Side-chain substitutions in an antibody Fv against a Cytophagales HMA domain

The surface covered by this antibody Fv ran across the strands of an HMA domain-containing protein from Cytophagales and onto the neighboring loops and helices, mixing charged side chains with hydrophobic ones. Every structure and every change in binding described here was computed, and none was measured.

Target sequence: MHIGTHALDILVFKTSVHSPSDVVRLEDLLETDDRILRWNVDLEDVDKVLRIVSNTLTAPDVIRLLGAKGFTCEELPD

Starting Fv: VH: EVQLQESGPSLVKPSQTLSLTCSVTGVIFENELYNWIRKFPGNKFEYMGYIDSDGKTYYNPSLKSRISFTRDTSKNQFYLKLNSVTTEDTATYYCAIKKFAIWGAGTTVTVSS VL: DVVMTQSPVSLPVSLGDQASISCRSSQSLYEPGFDILLHWFLQKPGQSPKLLIYKVSNRASGVPDRFSGSGSGTDFTFKISRVEAEDLGVYFCFQYNQNPYTFGGGTKLEIK

Predicted complex (target, then binder):
């Protein structure tokens, strides 16, 4: 299924996002990067799970991107 | 202020290669995707693909065997080549960035004998 | 490919009228938790496309509040609450939820 191909591009991470200021910084970081098509963060999850859709970024790329801005970020297994 | 300008020949003969340049001025972000789009006569747009600053590319499957993108980051230029053109490649060609919020002025290419 | 179907093809109006343009996708663009990557552009003769609405319903910087967008799934609507002369041109919907990205066929907004 064509939508299933986009679902296979979803990268999933455990993050250090906690505060309202963290969310603002995260939004600014992710919205200004053209390589990130869609994203969300589940703040109700204890792991503060971040989901990213990108055609060009890999999980290590995302970890480096967030790490450069002071967030910890660990890829979650499928 | 980021600005884009497409340039290249206005007339190309069938079977030749069309070469276009997108020139970028202003602040350049390393995180940009440089998109190529064309508009045919009759208000039909076709997304052609993208290249990023690392050189990673996507090509629309309708064009994949004929199209290539390259870049020269030292000149802030991004290039399109379209091989084996026909009259059906007559269009206005655009580059765009910032998730399609910023477009170049466009360059019109006619493919004719 | 996701086919984007716009209607009407031509929309004659009087200044001050409300205008409404429909865009339908051949596949749902909805995914829980994610924004829908659907934009609306205006292109005037001799100009490049201008982004008016991004992600279904958000007005781009400097776009007047008489422009609005809505929708989800397969059905999207663009509205102008009160048409002004500067609004004339061809409107396009555009999806970049998935490659290849695709445009609607356009709706020409013109004076009766």
């Amino acid at each position: 299924m064509h939508i299933g191909t986009h679902a296979l591009d979803i990268l999933v991470f455990k993050t250090s996002v906690h505060s309202p200021s963290d969310v603002v910084r995260l939004e600014d970081l992710l919205e200004t990067d053209d390589r990130i098509l869609r994203w969300n963060v589940d703040l109700e999850d204890v792991d503060k799970v971040l989901r990213i859709v990108s055609n060009t970024l890999t999980a290590p790329d995302v970890i480096r991107l967030l790490g450069a801005k002071g967030f910890t970020c660990e890829e979650l297994p499928d | 202020e980021v600005q884009l300008q497409e340039s290249g020949p206005s007339l190309v003969k069938p079977s030749q290669t069309l070469s276009l340049t997108c020139s970028v001025t202003g602040v350049i972000f390393e995180n940009e995707l440089y998109n190529w789009i064309r508009k045919f006569p009759g208000n039909k747009f076709e997304y052609m693909g993208y290249i990023d600053s690392d050189g990673k590319t996507y090509y629309n499957p309708s064009l994949k065997s004929r199209i290539s993108f390259t870049r020269d980051t030292s000149k802030n230029q991004f290039y399109l080549k379209l091989n084996s053109v026909t009259t059906e490649d007559t269009a206005t060609y655009y580059c765009a960035i910032k998730k399609f919020a910023i477009w170049g002025a466009g360059t019109t290419v006619t493919v004719s004998s | 490919d996701v086919v984007m179907t716009q209607s009407p093809v031509s929309l004659p109006v009087s200044l001050g009228d409300q205008a409404s343009i429909s865009c339908r996708s051949s596949q749902s663009l909805y995914e829980p938790g994610f924004d829908i990557l659907l934009h609306w552009f205006l292109q005037k003769p001799g100009q490049s496309p201008k982004l008016l609405i991004y992600k279904v319903s958000n007005r781009a910087s400097g776009v007047p509040d008489r422009f609005s967008g809505s929708g989800s799934g397969t059905d999207f609507t663009f509205k102008i609450s009160r048409v002004e002369a500067e609004d004339l041109g061809v409107y396009f919907c555009f999806q970049y939820n998935q490659n290849p990205y695709t445009f609607g066929g356009g709706t020409k907004l013109e004076i009766k």

Numbering ran sequentially along each chain, without an antibody numbering scheme. At the start, the heavy chain lay over the target's D33 to R35 loop and reached T56 and D61. The light chain covered the target strand from L37 to N40, along with nearby H6, I10, R51 and V53. Each mutant was built on the best design so far, the incumbent, and compared with it.

Heavy L33H made predicted affinity much worse. The leucine, in CDR-H1, had packed against target D34 and R35. The mutant gave no reliable bound arrangement, so its contacts could not be read, though a polar ring may have been a poor stand-in for the leucine. The starting design remained the incumbent.

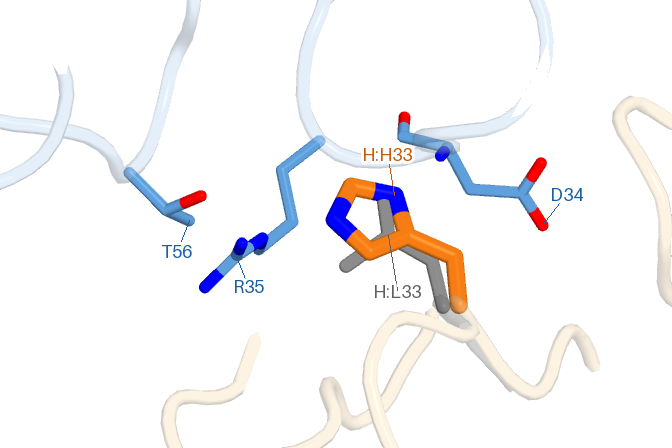
Heavy L33H beside target D34, R35 and T56, with the old side chain gray, the new one orange and target residues blue. Here and below, any dashes link polar atoms that lie close in one sampled model; only those that persist from model to model count as bonds in the text.

With heavy E32K, the binder was predicted to be tighter than the incumbent. The CDR-H1 glutamate had sat near the like charge of target D34, while the lysine made no lasting contact. Heavy D52 gained packing on target R35 and heavy D54 formed a salt bridge with it, although heavy N31 lost its backbone hydrogen bond to target D34. The benefit may have come from removing the glutamate and letting the surrounding loops settle differently. This mutant became the incumbent.

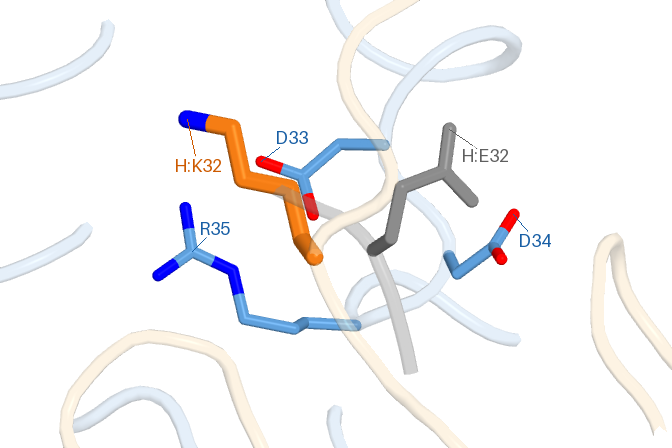
Heavy E32K with target D33, D34 and R35.

Light L37I seemed to strongly disfavor complex formation in the model. This CDR-L1 leucine had packed on the target's own L37 and on R38, whereas isoleucine only grazed them, and heavy D52 came off target R35. The two side chains are equally large and similarly hydrophobic, so shape was the likely problem, since isoleucine branches closer to the backbone. The leucine stayed.

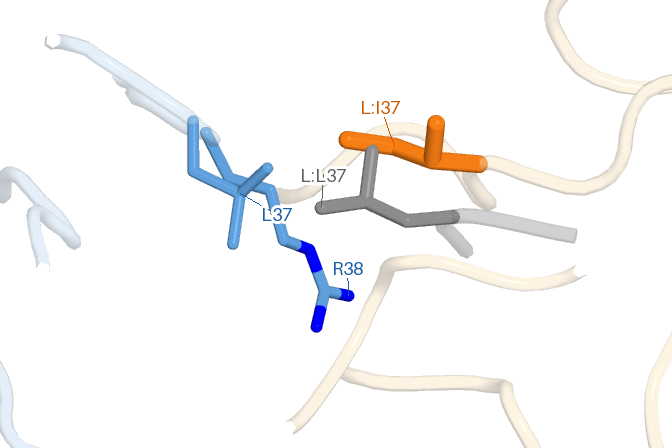
Light L37I with target L37 and R38.

Heavy K98Y came back as a predicted affinity loss and was dropped. This CDR-H3 position hydrogen bonded to target D34 through its backbone, and the tyrosine kept that bond. The contacts did not explain the loss, although a bulky ring might have been awkward for the loop to accommodate.

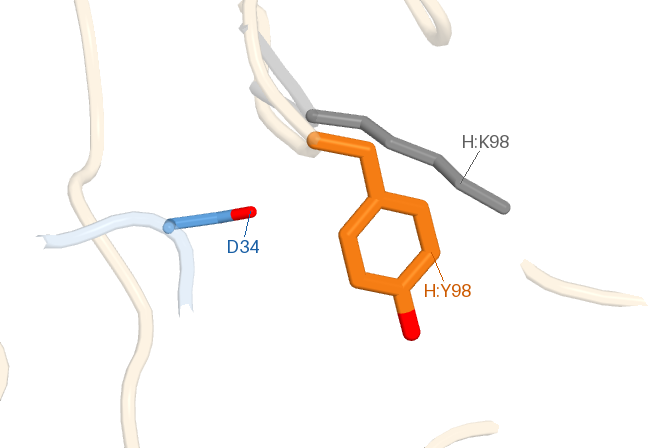
Heavy K98Y with target D34.

Light F34Y also worsened predicted affinity. The phenylalanine in CDR-L1 had packed against target I10, R38, W39, N40, R51 and V53. Tyrosine held on to the R38 to N40 stretch but lost the rest, and heavy D52 and D54 let go of target R35. The added hydroxyl probably kept the ring from seating against the hydrophobic I10 and V53. Phenylalanine was retained.

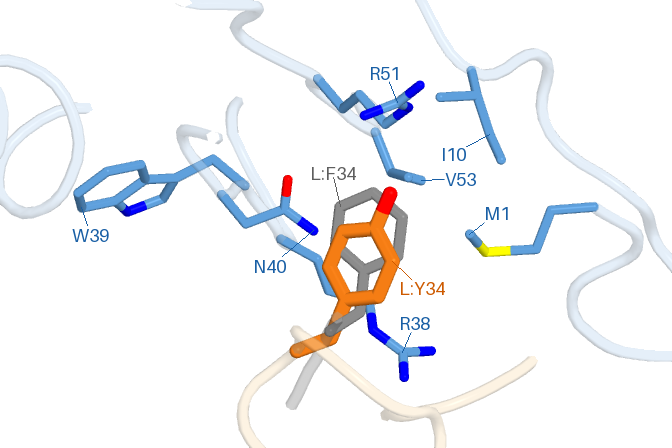
Light F34Y with target M1, I10, R38, W39, N40, R51 and V53.

Heavy K32D was computed to bind on par with the incumbent. Where lysine had made no lasting contact, aspartate packed on target D34 despite their like charges. Heavy K98 traded its backbone bond to that residue for a salt bridge, and heavy N31 regained its backbone bond, while heavy L33 lost packing on target D34 and heavy D52 on target R35. These changes may have cancelled out. Since a shorter acid did as well as lysine, charge alone could not account for the earlier gain. The lysine stayed.

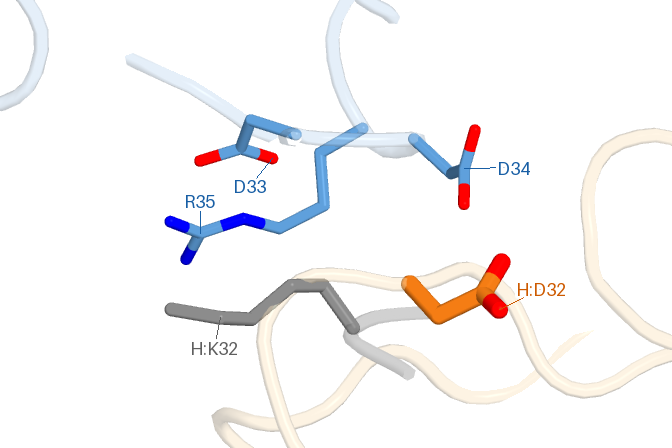
Heavy K32D with target D33, D34 and R35.

Light Q27D appeared to leave modelled complex formation unaffected. Neither side chain at this CDR-L1 position touched the target consistently, so the new charge presumably had little to act on. It was not carried forward.

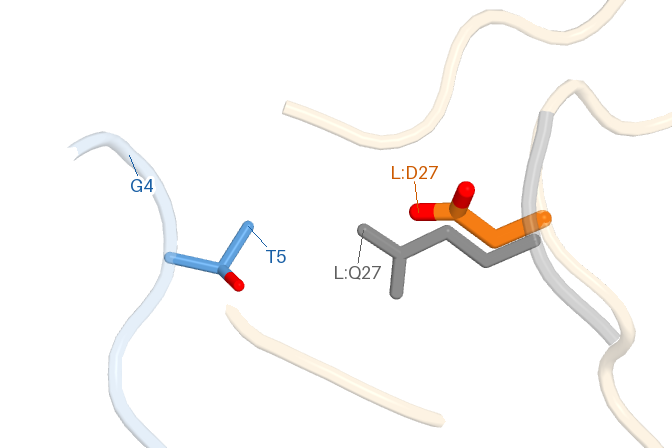
Light Q27D with target G4 and T5.

Light Q98V made no real difference to predicted affinity. In the incumbent, this CDR-L3 glutamine only brushed target T5 and H6, and valine packed on H6. That extra packing near the end of the target chain was apparently worth little, and the glutamine stayed.

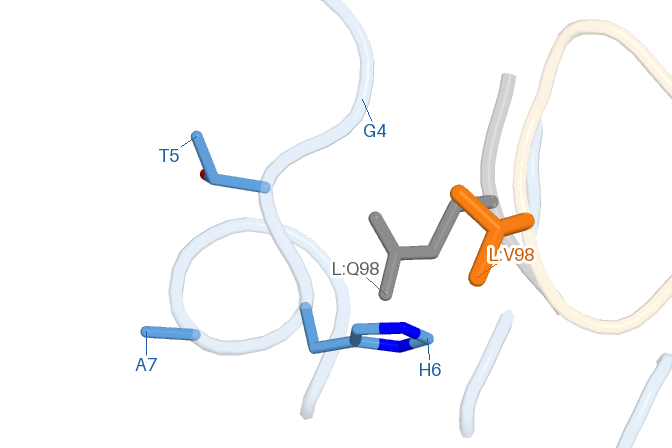
Light Q98V with target G4, T5, H6 and A7.

Light D35F maintained predicted affinity. The CDR-L1 aspartate had made only glancing contact with target R38. Phenylalanine packed on target L37, R38 and W39, and heavy K99 gained a hydrogen bond to the backbone of target E31. The fuller interface brought no advantage, perhaps because losing an acid near the arginine offset the packing. The incumbent stood.

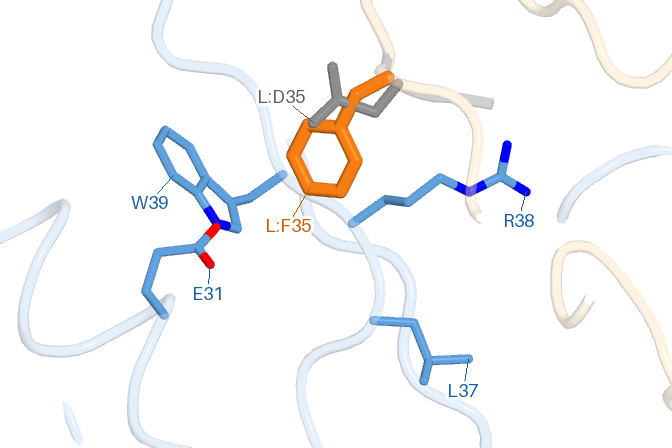
Light D35F with target E31, L37, R38 and W39.

Heavy K98E was likewise predicted to be level with the incumbent and was set aside. The backbone bond to target D34 survived. Heavy N31 and L33 gained backbone bonds to the same residue, while heavy D52 and D54 lost their hold on target R35. With a charge reversal tolerated and tyrosine penalized, this position seemed to care more about side-chain bulk or flexibility than about charge.

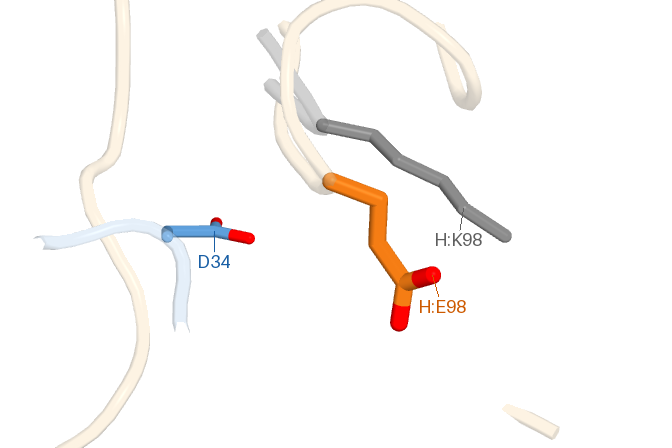
Heavy K98E with target D34.

Light F34V appeared to disfavor complex formation in the prediction and was rejected. Of the broad patch under the phenylalanine, valine reached only target R38. Together with the tyrosine result, this suggested that the site needed a side chain both large and nonpolar at its tip.

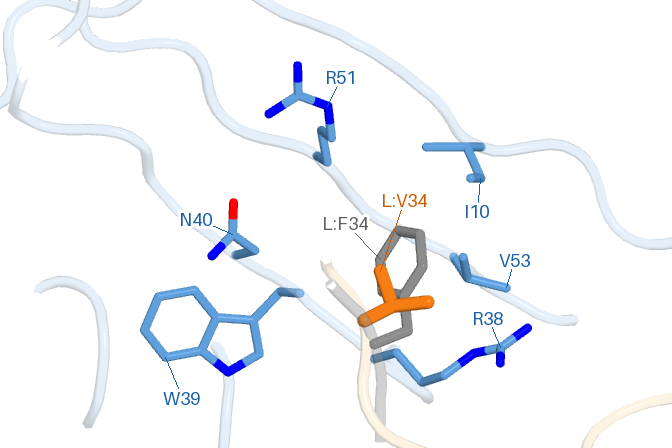
Light F34V with target I10, R38, W39, N40, R51 and V53.

Light Y101G registered as a predicted loss of affinity. The CDR-L3 tyrosine had only skimmed target L37 and N55, and glycine made no lasting contact, although light N99 gained a backbone hydrogen bond with target H6. So little lost contact hardly explained the result. The ring may have been supporting its loop or the pairing of the heavy and light chains. It was kept.

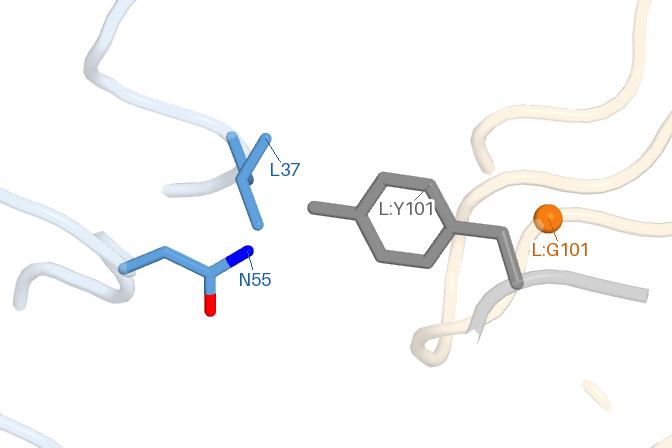
Light Y101G with target L37 and N55.

Light N97A left predicted affinity about where it was. Asparagine and alanine at this CDR-L3 position both lay at the fringe of target L8 and R38. In CDR-L1, the backbones of light L29 and P32 gained hydrogen bonds to target R38 and R51 respectively, and light E31 packed on target I10. These additions gave no net benefit, and the incumbent was unchanged.

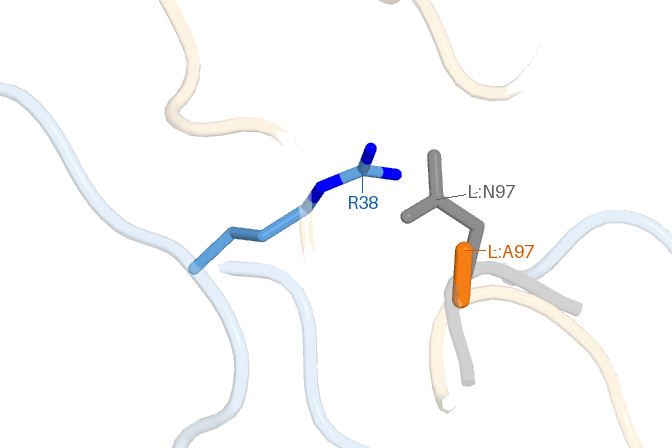
Light N97A with target R38.

Heavy L33H, this time in the heavy E32K background, was predicted to bind more loosely than the incumbent. Histidine packed on target D34 and R35 as leucine had, and heavy N31 regained its backbone bond to target D34. However, heavy D52 lost its packing on target R35 and T56 and its hydrogen bond to T56. The ring may have disturbed how CDR-H2 sat on the target, so filling the same spot was not enough. Leucine stayed again.

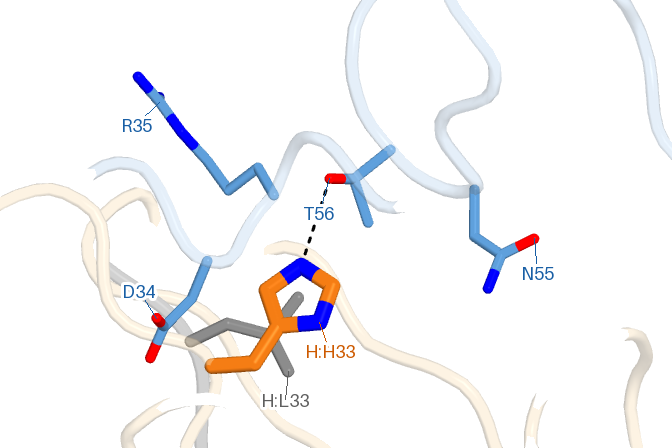
Heavy L33H with target D34, R35, N55 and T56.

Light D35E seemed to have no effect on modelled complex formation and was not adopted. The longer acid still made only marginal contact with target R38. With aspartate, glutamate and phenylalanine all faring alike, the position looked permissive.

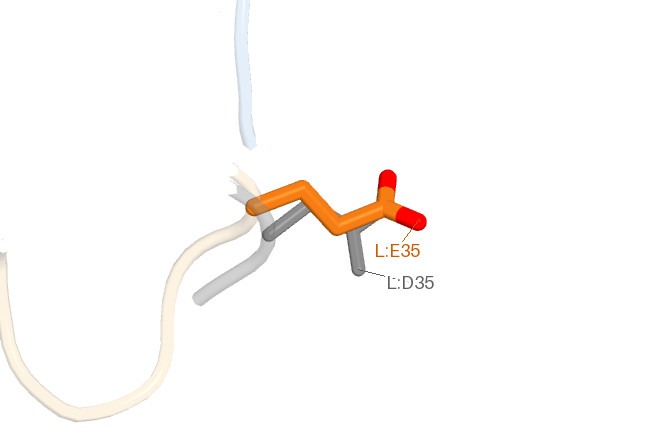
Light D35E, with no target residue close enough to be drawn.

Heavy Y50G came out neutral for predicted affinity. The CDR-H2 tyrosine had packed on target N55 and T56 and hydrogen bonded to the N55 backbone, and glycine did neither. Heavy K56 also lost its bond to the target T56 backbone, and heavy D54 came near the like charge of target D61. However, heavy Y58 packed on target N55 and light N99 hydrogen bonded to it, which may have compensated. The incumbent kept its tyrosine.

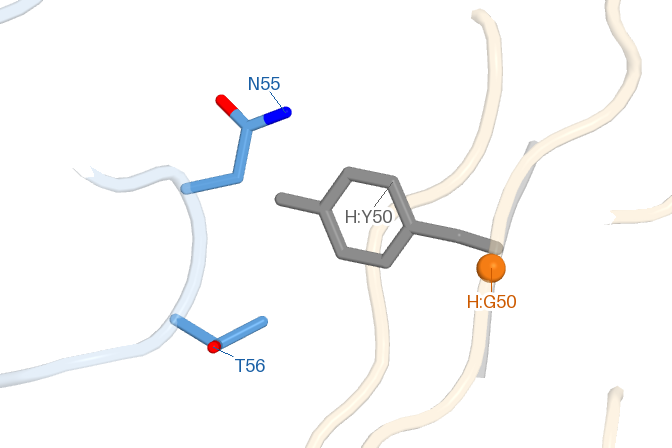
Heavy Y50G with target N55 and T56.

Light E31L improved predicted affinity. The CDR-L1 glutamate had only grazed target R38, whereas leucine packed against it. Light N97 gained a hydrogen bond to the same arginine and heavy K99 gained one to the backbone of target E31, while heavy L33 lost its packing on target D34. Arginine has a hydrocarbon stem beneath its charged tip, and covering that stem was plausibly worth more than a loosely placed opposite charge. This mutant became the incumbent.

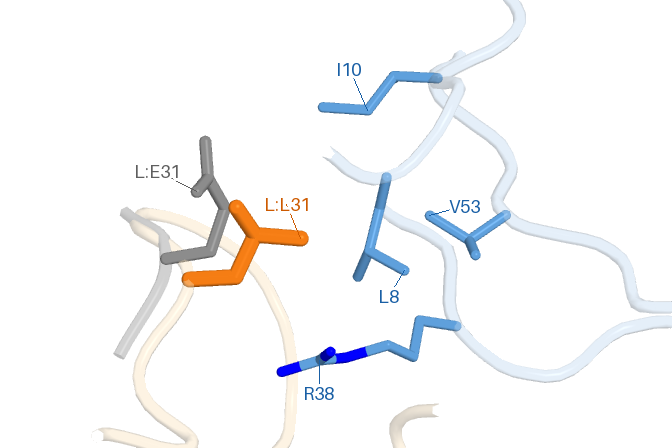
Light E31L with target L8, I10, R38 and V53.

The best design overall carried heavy E32K and light E31L. It was predicted to bind far better than the starting Fv, with moderate confidence in the modelled interface. In that model, heavy K32 packed on target D33 and R35, despite sharing the arginine's charge.

Final Fv: VH: EVQLQESGPSLVKPSQTLSLTCSVTGVIFENKLYNWIRKFPGNKFEYMGYIDSDGKTYYNPSLKSRISFTRDTSKNQFYLKLNSVTTEDTATYYCAIKKFAIWGAGTTVTVSS VL: DVVMTQSPVSLPVSLGDQASISCRSSQSLYLPGFDILLHWFLQKPGQSPKLLIYKVSNRASGVPDRFSGSGSGTDFTFKISRVEAEDLGVYFCFQYNQNPYTFGGGTKLEIK

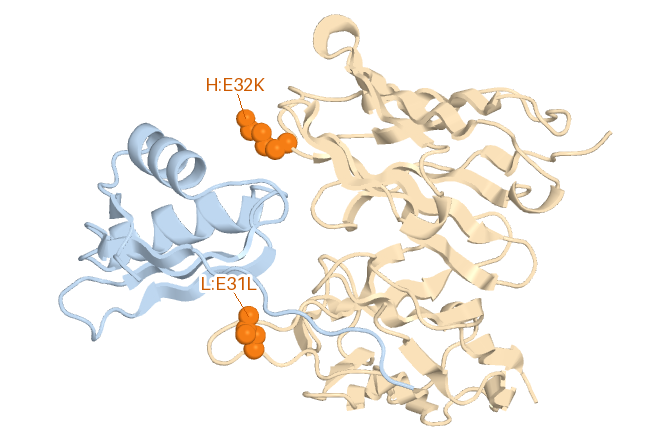
The whole final complex, with the target pale blue, the binder pale orange and the side chains that differ from the start as orange spheres.

For this target, the predictions favored close nonpolar packing from CDR-L1 along the strand around target R38. That meant phenylalanine at light 34, reaching target I10 and V53, leucine at light 37 against target L37 and R38, and leucine at light 31 on the arginine. At the target's D33 to R35 loop, they favored leucine at heavy 33, lysine or aspartate over glutamate at heavy 32, and a flexible side chain of either charge at heavy 98, whose backbone did the bonding. Tyrosine at light 101 was worth keeping despite its slight contact.

The substitutions to avoid, by the same predictions, were tyrosine or valine at light 34, isoleucine at light 37, glycine at light 101, histidine at heavy 33 and tyrosine at heavy 98. Light 27, 35, 97 and 98 and heavy 50 tolerated what was tried, and extra contacts in those mutants did not bring tighter predicted binding.